# Editing a nanobody against an Oligoflexus translation initiation factor

The target is a translation initiation factor from Oligoflexus, or possibly one domain of it. Its site combines helices and loops, where hydrophobic side chains lie beside a pair of glutamates.

Target sequence: MADKLVYVTGKGSTRKDDKTKSWQAAAGPTKMRLEMKGRGGKTVTVLWNFPFSEEEVKALVKAIQQRSACGATLKDGRAEFQGDVKDKALAYFQEQGWKLQQAGG

The binder is a nanobody of 119 residues, which starts as: QVQLVESGGGLVQAGGSLRLSCGASGTIGTITKMGWYRQASGKQRELVASIFGNVLTKYADSVKGRFTISRDNAKNTVYLQMNSLKPEDTAVYYCKATVYENGRFVDYWGQGTQVTVSS

The predicted pose of the binder on its target:
């Protein structure tokens, strides 16, 4: 734990930087669901409850984004991918040996 | 509980190559990160390389461009390809796996494998 926190955050001294909340890994397993967002009812795929560090989650989001050729955002422990990328996310997690729990299908 | 078994160490001439392997058993699907550390005689153990998934790798500055870490998804196995070896790379190399369990990260270490690079 200390090694990751030091290396992930060891560069910036920010006694006045209170915009960044400490990342805390969630209990897991990572969860996934489809949601309808915005007035157009656009499908997004949402992942949350990551049992990983922030840097690690950013990397896995980028990996899924690249496979899916879609936009993605990560905010407050929640990753949103444009469109329905459930199959790509499941394949990625299976390749790593990680559990991905689908919520509601 | 995760058990780690390293292999692939040995004696090699400067400029040569070795490939280290580390297999993890016991706990599957909860290993979040694997990596290699080394400890030369009289020195502190230092990070050599680490890998998260297939996508995030880190290397010590002293090995960049010469060493490559990789992972075999199907076997919970991590590899360290060591090229252009130098006498300064002589050390015991340890495999580390980080497992997230019960709300915390737990590190597991292998027993180590000796790498000796002669002039």
């Amino acid at each position: 734990m200390a090694d990751k926190l030091v290396y992930v955050t060891g560069k910036g001294s920010t006694r006045k930087d209170d915009k960044t909340k400490s990342w805390q890994a969630a209990a897991g397993p990572t969860k996934m669901r489809l949601e309808m967002k915005g007035r157009g009812g656009k499908t997004v795929t949402v992942l949350w409850n990551f049992p990983f560090s922030e840097e690690e989650v950013k990397a896995l989001v980028k990996a899924i984004q690249q496979r899916s050729a879609c936009g993605a955002t990560l905010k407050d422990g929640r990753a949103e991918f444009q469109g329905d990328v459930k199959d790509k996310a499941l394949a990625y997690f299976q390749e790593q040996g990680w559990k991905l729990q689908q919520a509601g299908g | 509980q995760v058990q780690l078994v390293e292999s692939g160490g040995g004696l090699v001439q400067a400029g040569g190559s070795l490939r280290l392997s580390c297999g993890a058993s016991g706990t599957i699907g909860t290993i979040t990160k694997m990596g290699w550390y080394r400890q030369a005689s009289g020195k502190q153990r230092e990070l050599v390389a680490s890998i998260f998934g297939n996508v995030l790798t880190k290397y010590a500055d002293s090995v960049k461009g010469r060493f490559t870490i990789s992972r075999d998804n199907a076997k919970n196995t991590v590899y360290l390809q060591m090229n252009s070896l130098k006498p300064e790379d002589t050390a015991v190399y340890y495999c580390k796996a980080t497992v997230y369990e019960n709300g915390r990260f737990v590190d597991y270490w292998g027993q180590g494998t000796q790498v000796t690079v002669s002039s």

Numbering runs sequentially along each chain and follows no antibody scheme. The target's helices contribute E55, E56, A59, L60, A63, Y92, E95 and Q96 to the site, and its loops contribute A27, G28, P51, F52, G97 and W98.

All structures and effects on binding here are computed, not measured. Each mutant is made from the best design so far, called the reference, and compared with it.

## 1. T to V at position 32

Can you tell whether changing T to V at position 32 damages the interface? No damage is predicted, and binding likely holds. In the binder's CDR1 loop, either side chain rests against target F52. Valine has nearly the shape of threonine, which may be enough in this pose. The starting design remains the reference.

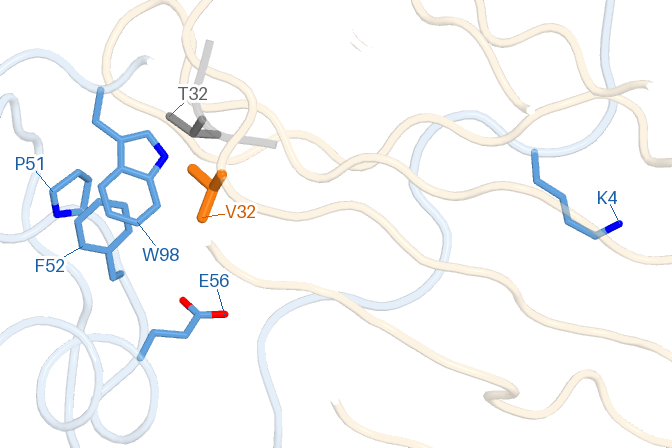
T to V at position 32, with the old side chain gray, the new one orange and target residues including P51, F52 and W98 blue. In every panel, a dashed line is a polar contact in that particular model; the text follows the consensus of the predictions, so the two can differ.

## 2. I to T at position 31

True or false: changing I to T at position 31 alters binding very little? True, as modelled. This CDR1 residue gives up a backbone hydrogen bond to target W98 and now only grazes it. Binder L56 also loses contact with target A59, and binder N73 with target E95. These contacts seem dispensable here, but the edit is not kept.

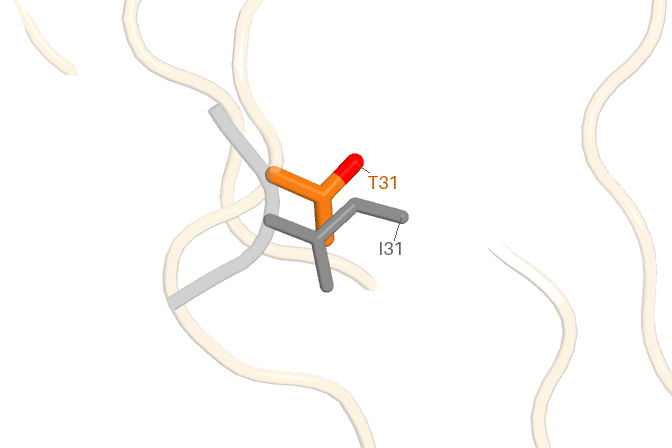
I to T at position 31, with no target residue near enough to draw.

## 3. K to L at position 96

Does changing K to L at position 96 strengthen the binder's hold? No, predicted binding stays roughly where it was. The pose shifts, but neither side chain at this CDR3 position touches the target consistently, which may be why losing the charge matters little. The reference stays.

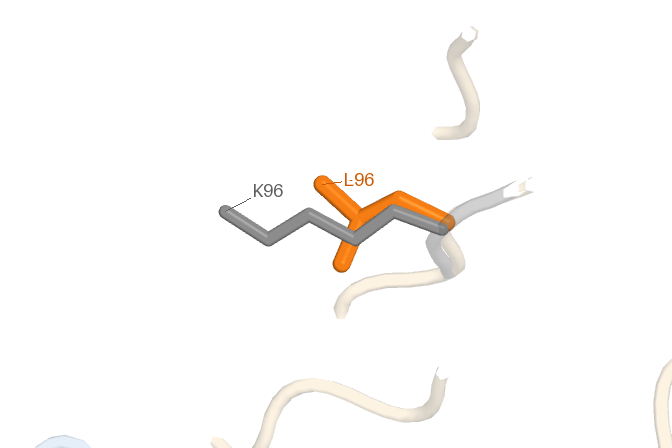
K to L at position 96, with the old binder overlaid on the new pose and no target residue within drawing range.

## 4. N to Q at position 54

Does changing N to Q at position 54 hurt binding? No, it is predicted to help. In CDR2, asparagine makes a backbone hydrogen bond to target Q96, whereas glutamine, one carbon longer, hardly meets that residue. The pose shifts too, and the local contacts do not explain the gain. This mutant becomes the reference.

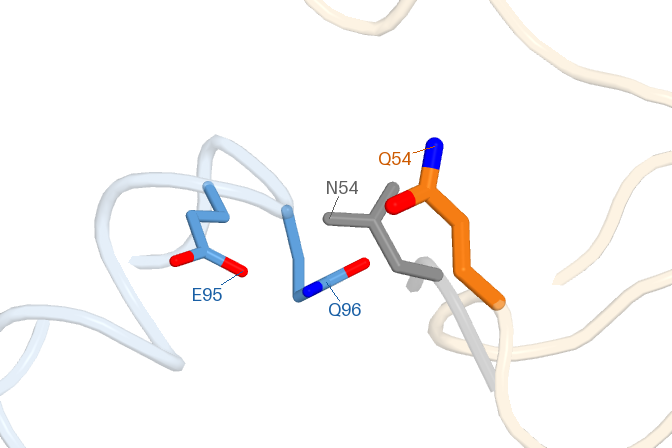
N to Q at position 54, beside target E95 and Q96.

## 5. F to K at position 52

Would changing F to K at position 52 damage the interface? Yes, predicted binding suffers badly. The binder's CDR2 phenylalanine nestles against target F52, E56, L60 and W98, while the lysine mutant cannot be placed reliably. Putting a charge in place of a ring on this largely hydrophobic patch is probably costly, even with a glutamate nearby. The edit is dropped.

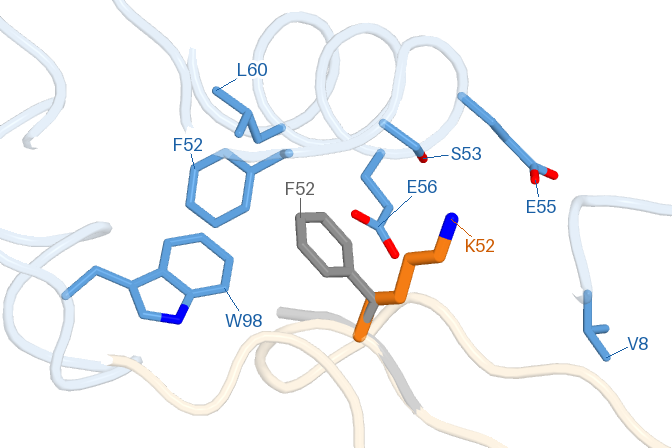
F to K at position 52, overlaid on the earlier pose, with target residues including F52, E56, L60 and W98.

## 6. T to Y at position 32

True or false: compared with the reference, changing T to Y at position 32 makes little difference? False; computed binding deteriorates. Threonine touches target F52, and tyrosine reaches P51 and W98 as well. In the shifted pose, binder Q54 gains a backbone hydrogen bond to target Q96, and binder Y100 meets target G28.

However, the backbone hydrogen bonds from binder I31 to target W98 and from binder G53 to target Y92 disappear, and binder V55 leaves target A63. The larger ring may win its contacts at its neighbours' expense. Threonine stays.

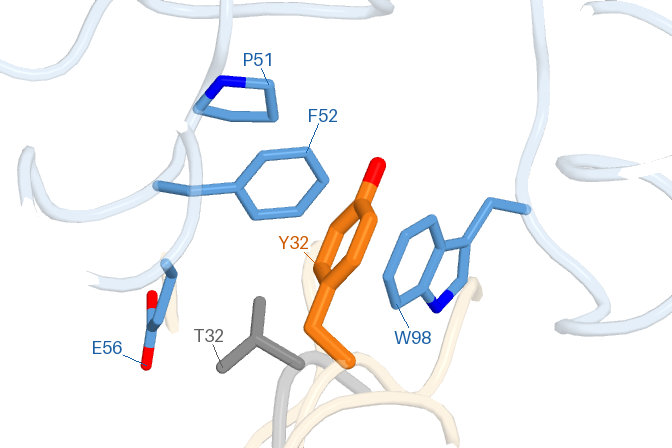
T to Y at position 32, with target P51, F52, E56 and W98.

## 7. K to Y at position 33

Does changing K to Y at position 33 tighten the binder's grip? No, binding is expected to get much weaker. The CDR1 lysine forms a salt bridge with target E56, and the mutant has no dependable binding pose. Neutral tyrosine cannot replace that charge pair, a likely reason for the loss. The reference keeps lysine.

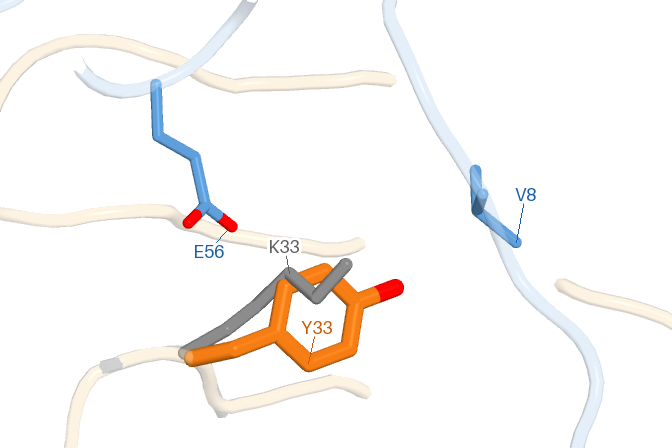
K to Y at position 33, overlaid on the earlier pose, with target V8 and E56.

## 8. Y to F at position 100

Does changing Y to F at position 100 hurt binding? Yes, severely, according to the prediction. This CDR3 tyrosine lies against target A27 and P51 and hydrogen bonds to the backbone of target A26. With phenylalanine, the binder's placement becomes uncertain. Only the hydroxyl is removed, which suggests that it helps anchor CDR3 to the target's backbone. The edit is discarded.

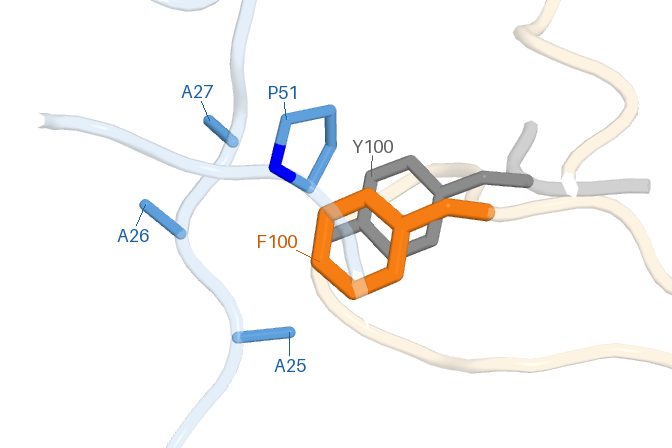
Y to F at position 100, with target A25, A26, A27 and P51.

## 9. T to V at position 32, with Q54 present

Can you say whether changing T to V at position 32 damages the interface now that the binder carries Q54? Yes, binding is predicted to suffer. Valine keeps threonine's contact with target F52, but the pose moves. Binder Q54 gains a backbone hydrogen bond to target Q96, while binder I31 and G53 lose theirs to target W98 and Y92.

The same edit is about neutral in the starting design, so its effect appears to depend on position 54. The reference is unchanged.

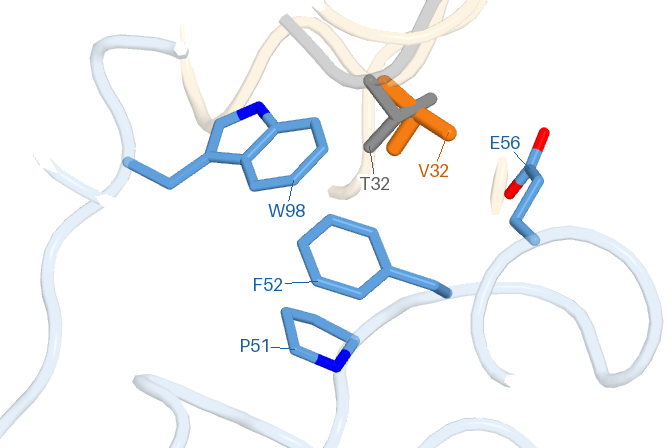
T to V at position 32, with target P51, F52, E56 and W98.

## 10. L to K at position 56

True or false: changing L to K at position 56 leaves binding much the same? False; modelled binding deteriorates sharply. The CDR2 leucine sits against target E55 and A59, and no convincing pose emerges with lysine. Although a positive charge might seem to suit E55, this spot probably needs leucine's branched, nonpolar surface. Leucine is retained.

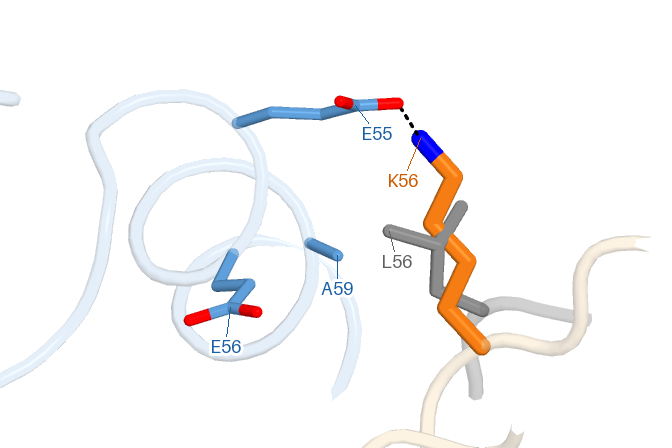
L to K at position 56, with target E55, E56 and A59.

## 11. F to R at position 52

Does changing F to R at position 52 strengthen the binder's hold? No, predicted binding gets far weaker. Phenylalanine's fit against target F52, E56, L60 and W98 gives way to an uncertain placement. Arginine has a flat end that can stack on rings, yet like lysine it fares poorly, suggesting that the patch prefers an uncharged, hydrophobic partner. The edit is dropped.

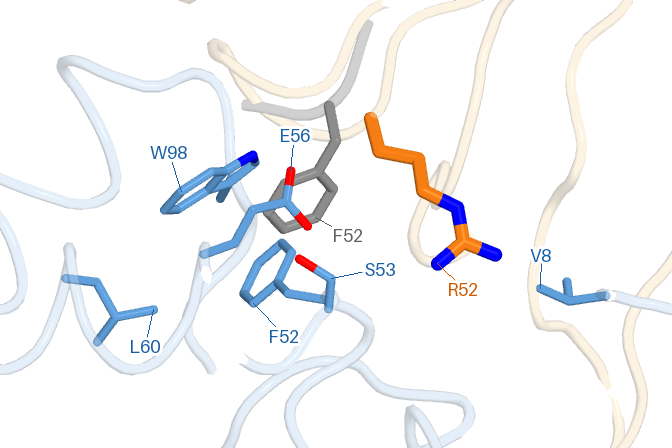
F to R at position 52, with target residues including F52, E56, L60 and W98.

## 12. V to N at position 55

Does changing V to N at position 55 hurt binding? Yes, it is expected to. The CDR2 valine touches target A59 and A63, whereas asparagine makes no lasting contact. A polar amide is presumably a poor match for two alanine methyl groups.

As the pose shifts, binder Q54 gains a backbone hydrogen bond to target Q96, but binder I31 and G53 lose theirs, and binder L56 leaves target E55. Valine stays.

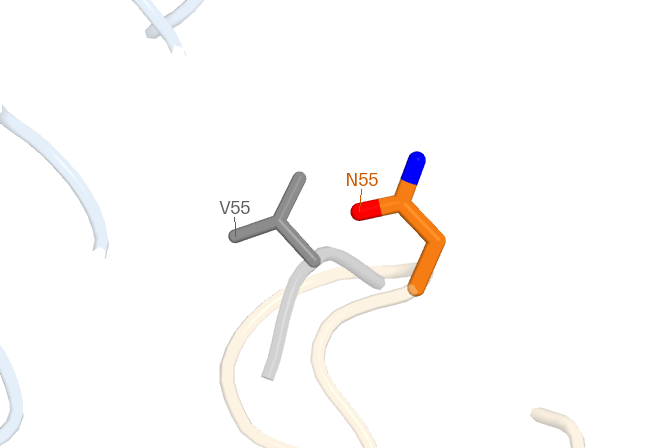
V to N at position 55, with the old binder overlaid on the new pose and no target residue near enough to draw.

## 13. Y to D at position 100

Would changing Y to D at position 100 damage the interface? Yes, computed binding suffers. Aspartate only brushes target P51, giving up tyrosine's packing and its hydrogen bond to target A26. The shifted pose adds hydrogen bonds from binder T30 and Q54 to target G97 and Q96, but loses those from binder I31 and G53, and binder V55 leaves target A63.

Aspartate is probably too short to stand in for tyrosine. The contacts do not explain why it costs less than phenylalanine. The edit is not kept.

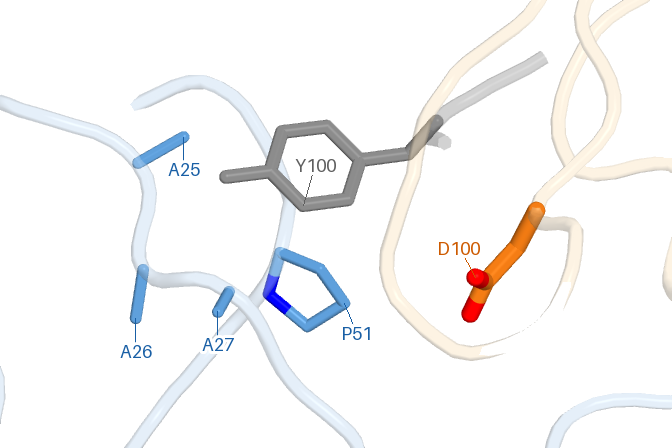
Y to D at position 100, with target A25, A26, A27 and P51.

## 14. G to M at position 53

True or false: changing G to M at position 53 has little effect on binding? False; predicted binding improves. In CDR2, glycine offers a backbone hydrogen bond to target Y92. Methionine instead lies against target F52, L60, Q96 and W98, and its flexible, nonpolar chain plausibly fills space that glycine leaves empty.

The pose adjusts, so that binder T30 hydrogen bonds to the backbone of target G97 and binder T32 and Y100 reach target W98. Binder I31 and F52 lose their links to that tryptophan, and binder V55 leaves target A63. This mutant, carrying M53 and Q54, becomes the reference.

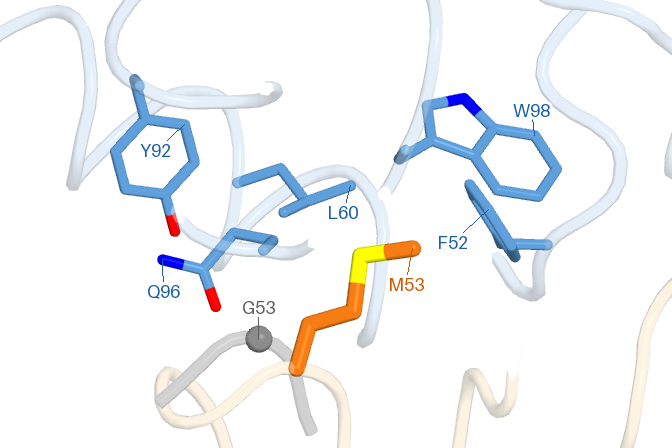
G to M at position 53, with target F52, L60, Y92, Q96 and W98.

## 15. Q to T at position 54

Does changing Q to T at position 54 strengthen the binder's hold? Yes, it strengthens modelled binding. Glutamine scarcely reaches target Q96, while threonine makes both a backbone hydrogen bond and a further hydrogen bond to it. A hydroxyl held close to the backbone seems well placed for this partner, although binder V55 loses contact with target Y92. The edit is carried into the reference.

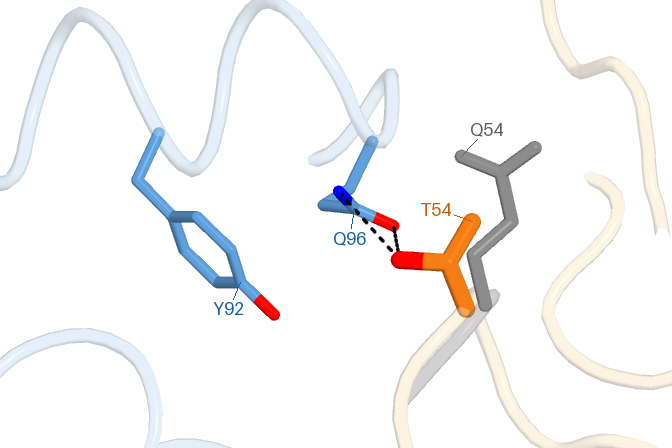
Q to T at position 54, with target Y92 and Q96.

## 16. K to G at position 58

Does changing K to G at position 58 hurt binding? Yes, the predicted loss is large. The CDR2 lysine forms a salt bridge with target E55, and the glycine mutant finds no trustworthy pose. Losing the charge pair is a likely cause, and a looser backbone may contribute. The reference keeps lysine.

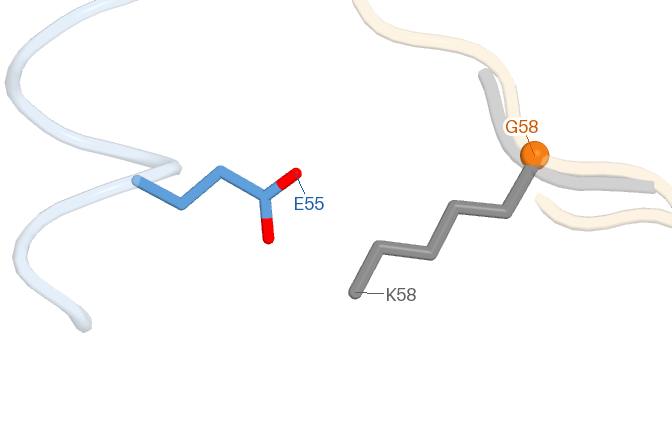
K to G at position 58, overlaid on the earlier pose, with target E55.

## What this target wants from a binder

The best design overall is mutant 15, which differs from the start by G to M at position 53 and N to T at position 54. It is predicted to bind far better, with a confidently modelled interface.

Final sequence: QVQLVESGGGLVQAGGSLRLSCGASGTIGTITKMGWYRQASGKQRELVASIFMTVLTKYADSVKGRFTISRDNAKNTVYLQMNSLKPEDTAVYYCKATVYENGRFVDYWGQGTQVTVSS

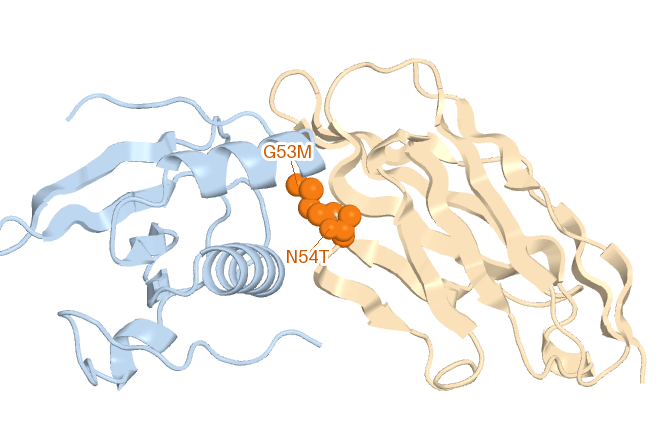
The whole final complex, with the target pale blue, the binder pale orange and its changed side chains, M53 and T54, as orange spheres.

The predictions favor a hydrophobic centre, with binder F52 and M53 together covering target F52, L60 and W98. Nonpolar V55 and L56 on the binder extend this surface along the helix bearing target E55 and A59. Around the centre, the favored side chains have specific polar partners. Binder K33 and K58 pair with target E56 and E55, and binder T54 hydrogen bonds to target Q96. Binder Y100 rests on target P51 and W98 while bonding to the target's backbone, now at A27. At binder position 32, neither valine nor tyrosine improves on threonine.

On the binder, the predictions argue against positive charge at positions 52 and 56, a polar amide at 55, a bulky ring at 32, and removing either salt bridge or the tyrosine hydroxyl at 100. They also favor judging each edit across the whole interface, since a side chain can gain contacts while its neighbours lose theirs.